User: The target is a tail assembly chaperone from Corynebacterium, possibly just one domain of it, and the binder is a 68-residue minibinder.

Target sequence: MSAKVFTWTINNGPKAGKTITLPADPVNKLGVGFHRRHRKDSPEEQMWAQVEALADDKNLDLIDTLWPDEFSEFMEAWQGGSMGESNESSES

Starting design: SLRLELQFLKVKLSMSRALLEALEEAGGSEEDRRIIRELREDIPETIREIEETIRLIREEERRRRRNQ

The two are predicted to dock like this:
Amino acid sequence: MSAKVFTWTINNGPKAGKTITLPADPVNKLGVGFHRRHRKDSPEEQMWAQVEALADDKNLDLIDTLWPDEFSEFMEAWQGGSMGESNESSES
Amino acid sequence: SLRLELQFLKVKLSMSRALLEALEEAGGSEEDRRIIRELREDIPETIREIEETIRLIREEERRRRRNQ
């Protein structure tokens, strides 16, 4: 497996300090048929379809614990490019 | 929230672009051409929504700086 990995260390809530691990570059990890099948879904439905398709049960449980503002930041980092250092400024 | 809405829109844009590229390279059916036309209309609209959402986020951040 040569695909890069995206990681997010949780900042808030009961799982603070734990790390979410997902495939980097989620759009390219999912095939064209996935995108065609979901193209008419609302943007929110498309996002959840991606998350559920790419996260195993352990990571979904972690994602479910994120505070809403942190979930937003997590998604911004994950969708913004497949980088593994997405929350380096969490102390500030 | 505006930032969450922005992420929803970015996901939609990424998926739309990936599908459009694939269909323009390989597609030739009537259905493929219909989907291409839909995407060519939908993608600019999604980009405008993203730009508007970013503008609103900047306005909110600017107001917060002024109130400090």

Where do they meet?

Expert: The target's site is mostly helical, running from around Val32, His35 and Arg36, through a loop carrying Arg39 and Lys40, to Pro43, Gln46 and Met47, and including Phe71 through Gln79. The binder's first helix supplies most contacts, with help from its second. All structures and binding outcomes here are computed, and none has been checked by experiment.

User: The opening round is V11L. Binder Val11 rests against target Met47 and Gln79. What does leucine do?

Expert: Predicted affinity is lower, and the binder has no reliable placement. Leucine reaches farther than valine, so it may crowd this spot.

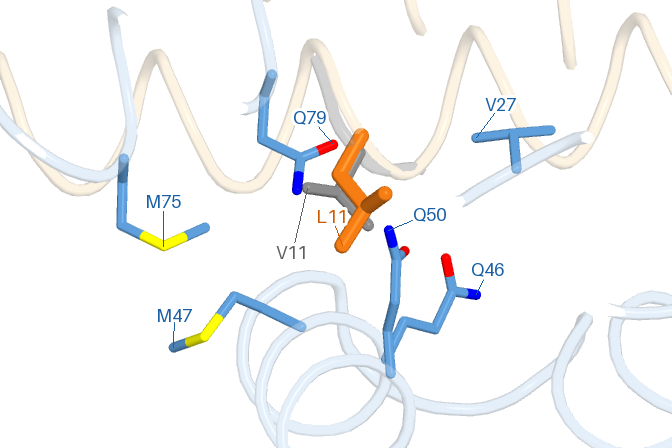
V11L near target Met47 and Gln79, with the old side chain gray, the new one orange and target residues blue. Here and below, any dashes link polar atoms that lie close in one sampled model; the text counts only contacts that most of the models share.

User: What about K12Y? Binder Lys12 lies against target Pro43 and Gln46.

Expert: It gives lower predicted affinity and an uncertain binding position. A rigid, neutral ring may be a poor substitute for a flexible, charged chain.

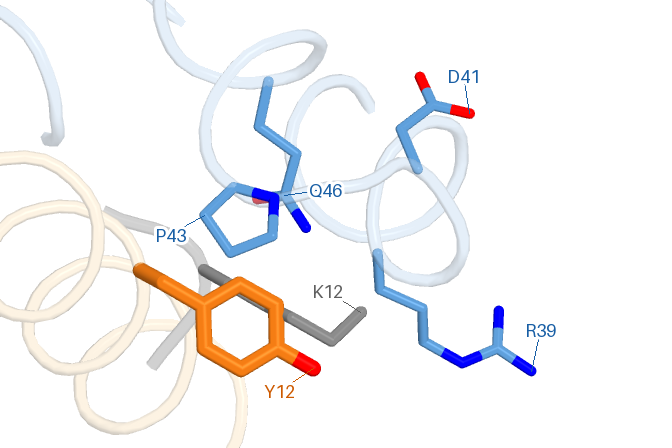
K12Y with target Arg39, Asp41, Pro43 and Gln46.

User: Next is S1Q/L19Y. Binder Ser1 has no stable contact, while Leu19 meets target His35, Arg36 and Arg39.

Expert: Predicted affinity drops, with no dependable model of the complex. Tyrosine could be too bulky at 19, but the paired replacements cannot be separated.

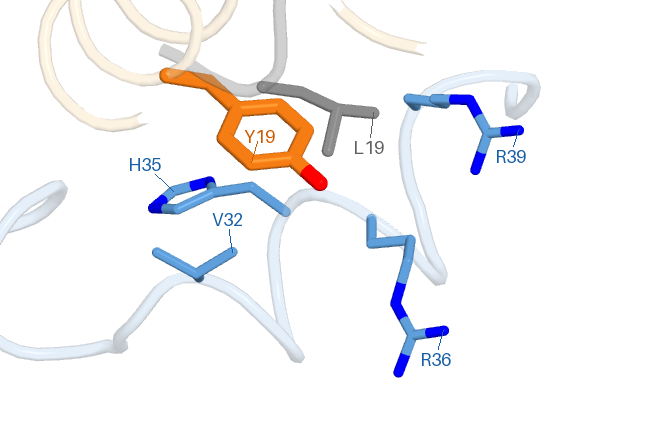
L19Y with target Val32, His35, Arg36 and Arg39.

User: And K12M, replacing the lysine beside target Pro43 and Gln46?

Expert: The result is lower predicted affinity, without a trustworthy pose. Methionine is long and flexible like lysine, which suggests shape alone is insufficient.

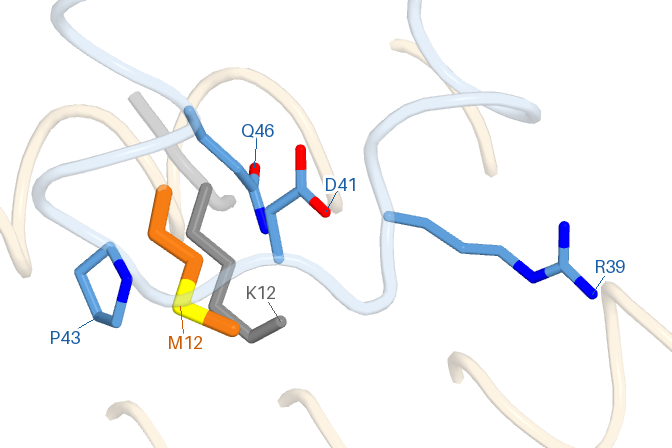
K12M with target Arg39, Asp41, Pro43 and Gln46.

User: How about L4Y/E38V? Binder Leu4 touches target Phe71 and Ser72, with a backbone hydrogen bond to Ser72. Binder Glu38 forms salt bridges with target Arg39 and Lys40.

Expert: Together they lower predicted affinity and leave the docking unresolved. Valine cannot form salt bridges, and tyrosine adds bulk; either could be responsible.

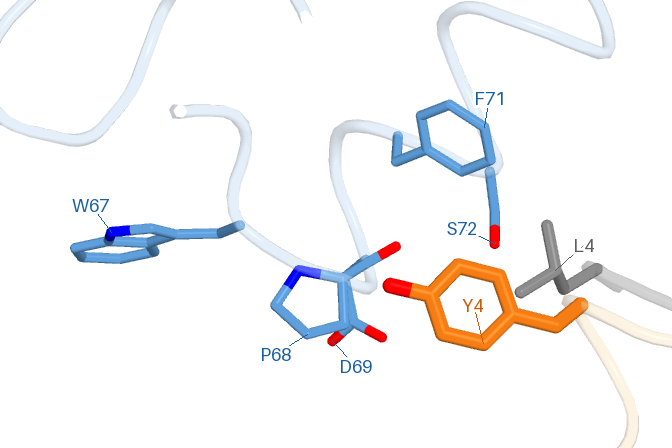
L4Y with target Pro68, Phe71, Ser72 and neighbors.

User: What happens with L19R, where the binder's leucine meets target His35, Arg36 and Arg39?

Expert: Predicted affinity is far lower, and no convincing pose emerges. The likely trouble is a positive charge facing the target's arginines, whereas leucine can nestle against their hydrocarbon stems without repulsion.

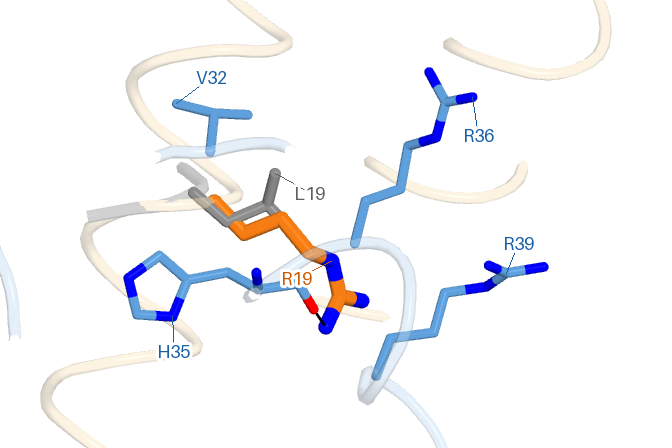
L19R with target Val32, His35, Arg36 and Arg39.

User: Then L4F/E38M? This replaces the leucine by target Phe71 and Ser72, and the glutamate paired with target Arg39 and Lys40.

Expert: Predicted affinity is lower, and the arrangement is uncertain. As with L4Y/E38V, an added ring and a lost negative charge come together, so the cause stays ambiguous.

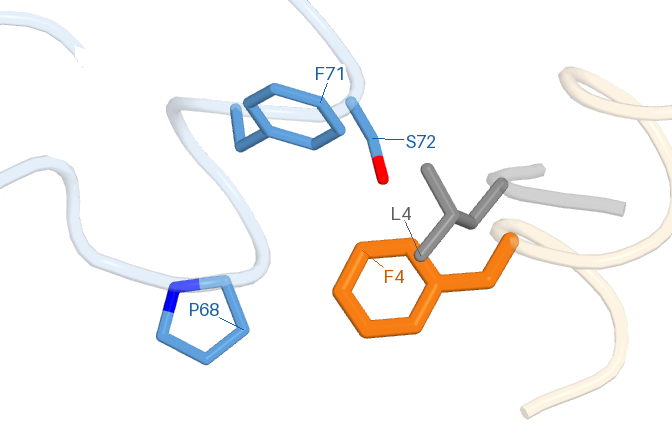
L4F with target Pro68, Phe71 and Ser72.

User: K12Q puts a polar amide in place of the lysine against target Pro43 and Gln46. How does it fare?

Expert: Predicted affinity falls, again without a secure placement. Tyrosine, methionine and glutamine all remove the positive charge, which may matter near target Asp41, although the starting model shows no salt bridge there. The starting design remains the working design.

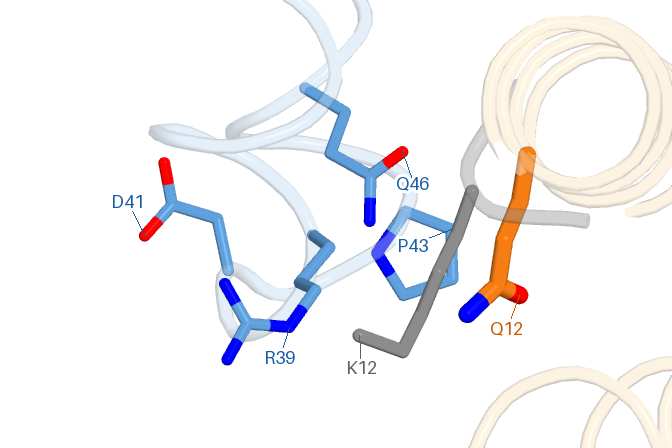
K12Q with target Arg39, Asp41, Pro43 and Gln46.

User: Now F8A. Binder Phe8 presses against target Pro43, Glu44 and Met47.

Expert: Predicted affinity is far higher, and F8A enters the working design. Ala8 still touches Pro43 and Met47, and binder Leu4 now reaches Met47 too. The ring probably obstructed a close fit, while a methyl group lets the helix settle against the target.

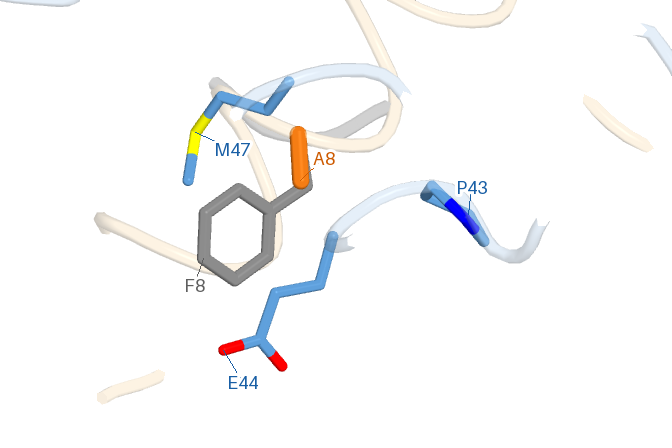
F8A with target Pro43, Glu44 and Met47.

User: What does M15I do? Binder Met15 contacts target Phe34, His35 and Gln46.

Expert: It lowers predicted affinity. Ile15 keeps His35 and Gln46 but loses Phe34. That loss need not be the cause: isoleucine branches next to the backbone and may fit awkwardly here.

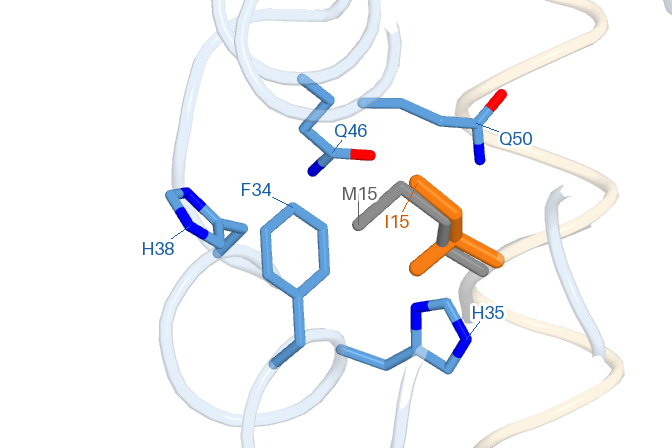
M15I with target Phe34, His35, Gln46 and neighbors.

User: And R3K/M15S? Binder Arg3 only grazes target Ser72, and Met15 sits against target Phe34, His35 and Gln46.

Expert: This pair has higher predicted affinity, and both replacements are carried forward. Lys3 still just brushes Ser72, while Ser15 touches His35 and hydrogen-bonds to it. A smaller residue at 15 may ease the fit, though the gain cannot be assigned to either replacement alone.

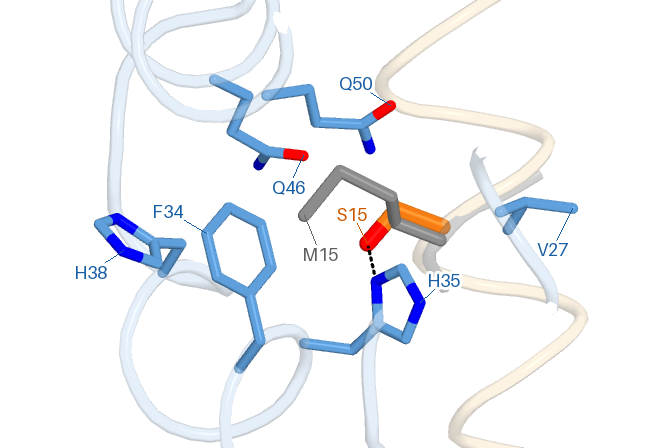
M15S with target Phe34, His35, Gln46 and neighbors.

User: S15A removes the binder hydroxyl that hydrogen-bonds to target His35. What follows?

Expert: Predicted affinity is about the same, so Ser15 stays. Ala15 still touches His35, and binder Gln7 picks up target Ser72. The hydrogen bond appears dispensable, suggesting that small size matters more here.

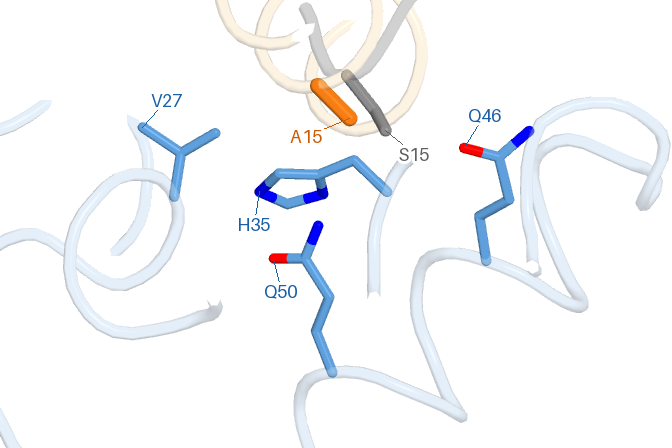
S15A with target Val27, His35, Gln46 and Gln50.

User: What about S1Y/L4F? In the working design, Ser1 skims target Ser72, and Leu4 lies against target Met47 and Phe71.

Expert: Much lower predicted affinity results. Tyr1 finds no lasting contact, while Phe4 touches Glu44 as well as Met47 and Phe71. The contacts alone do not explain the decline. Every round with a ring at 4 has lowered predicted affinity, hinting at crowding, but each includes another replacement.

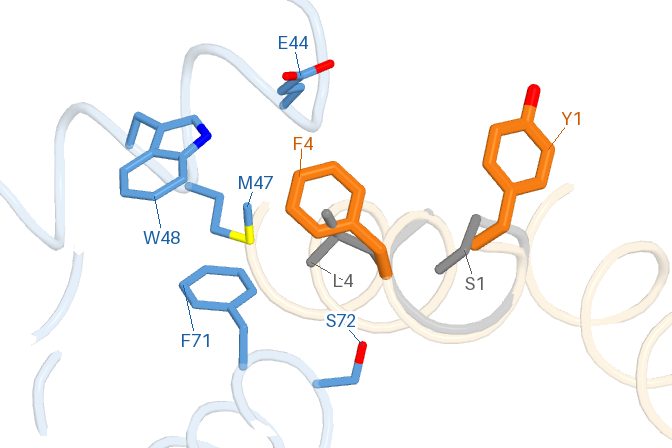
S1Y/L4F with target Glu44, Met47, Trp48, Phe71 and Ser72.

User: How does L4I go, changing only that leucine against target Met47 and Phe71?

Expert: Predicted affinity rises, and the working design takes on L4I. Ile4 keeps Phe71 and trades Met47 for Pro68, while binder Gln7 gains target Ser72. Isoleucine is the same size as leucine, so its different branching probably suits this nonpolar patch better.

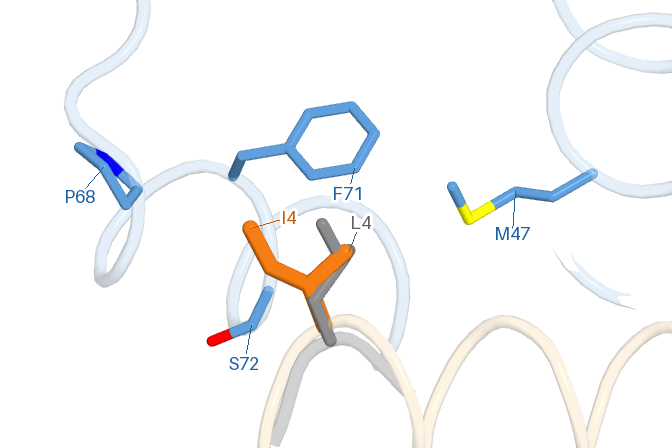
L4I with target Met47, Pro68, Phe71 and Ser72.

User: Next comes A8S/A22S. Binder Ala8 now touches target Pro43, Glu44 and Met47, and Ala22 touches target Val32.

Expert: Predicted affinity is essentially unchanged, and both alanines stay. Ser8 retains Pro43 and Met47, and Ser22 retains Val32. Both spots seem to tolerate a small polar residue, although opposing effects could cancel.

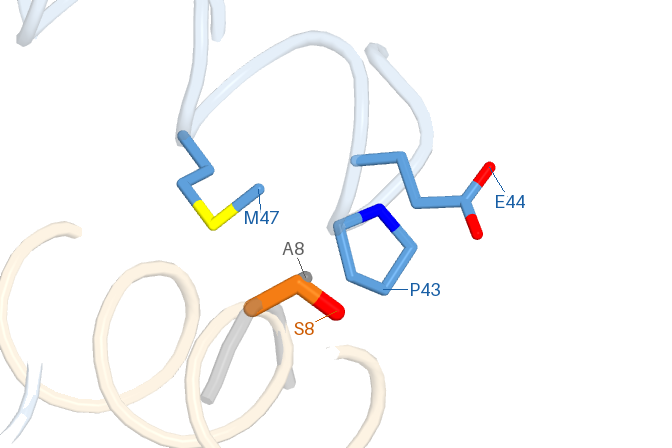
A8S with target Pro43, Glu44 and Met47.

User: And E31D? Binder Glu31, on the second helix, has only a glancing contact with target Arg36.

Expert: There is little change in predicted affinity, so Glu31 remains. Asp31 does form a salt bridge with Arg36. Such a pair may add little because both charges can already interact with water.

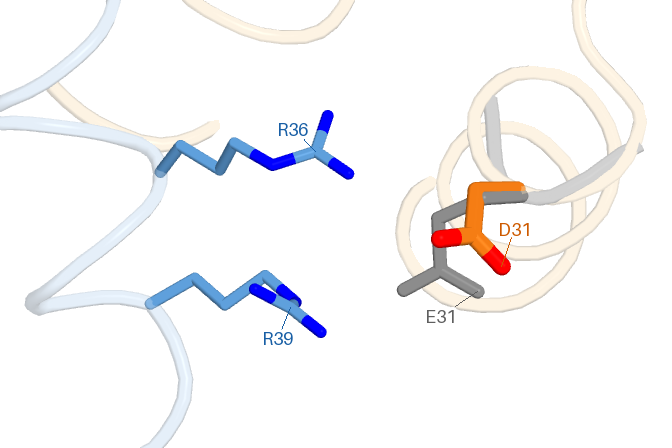
E31D with target Arg36 and Arg39.

User: Which design comes out best overall?

Expert: The one carrying R3K/L4I/F8A/M15S. Its predicted affinity is far higher than the starting design's, and its interface is modelled with confidence.

Final design: SLKIELQALKVKLSSSRALLEALEEAGGSEEDRRIIRELREDIPETIREIEETIRLIREEERRRRRNQ

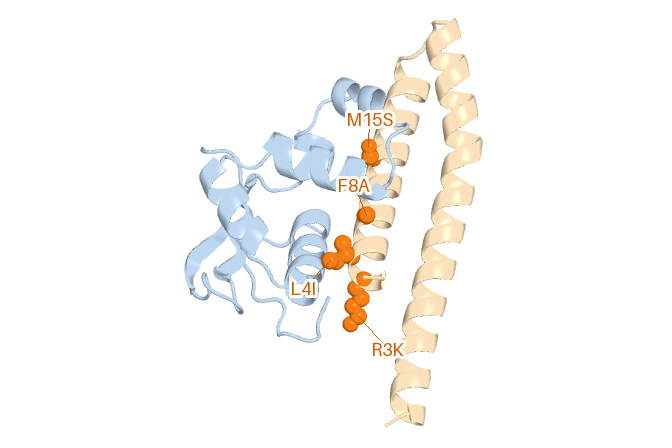
The final complex, with the target pale blue, the binder pale orange and side chains that differ from the start as orange spheres.

User: So what does this target want from a binder?

Expert: The predictions favor a first helix with compact side chains at key contacts. That means isoleucine at 4 against target Pro68 and Phe71, alanine or perhaps serine at 8 against Pro43, Glu44 and Met47, and serine or alanine at 15 against His35.

They also favor keeping binder Val11 by target Met47, Gln50 and Gln79, Lys12 by Pro43 and Gln46, and Leu19 by His35, Arg36 and Arg39, though alternatives were tried only with Phe8 present. Binder Gln7, Leu9, Ala22 and Ile35 add packing, and Glu38 pairs with target Arg39; their individual contributions are untested.

The predictions most clearly disfavor phenylalanine at 8 and arginine at 19, followed by leucine at 11, isoleucine at 15 and neutral replacements at 12. Rings at 4 and loss of the negative charge at 38 are suspect, but were never tried alone. Overall, a close fit seems to count for more than an extra hydrogen bond or salt bridge.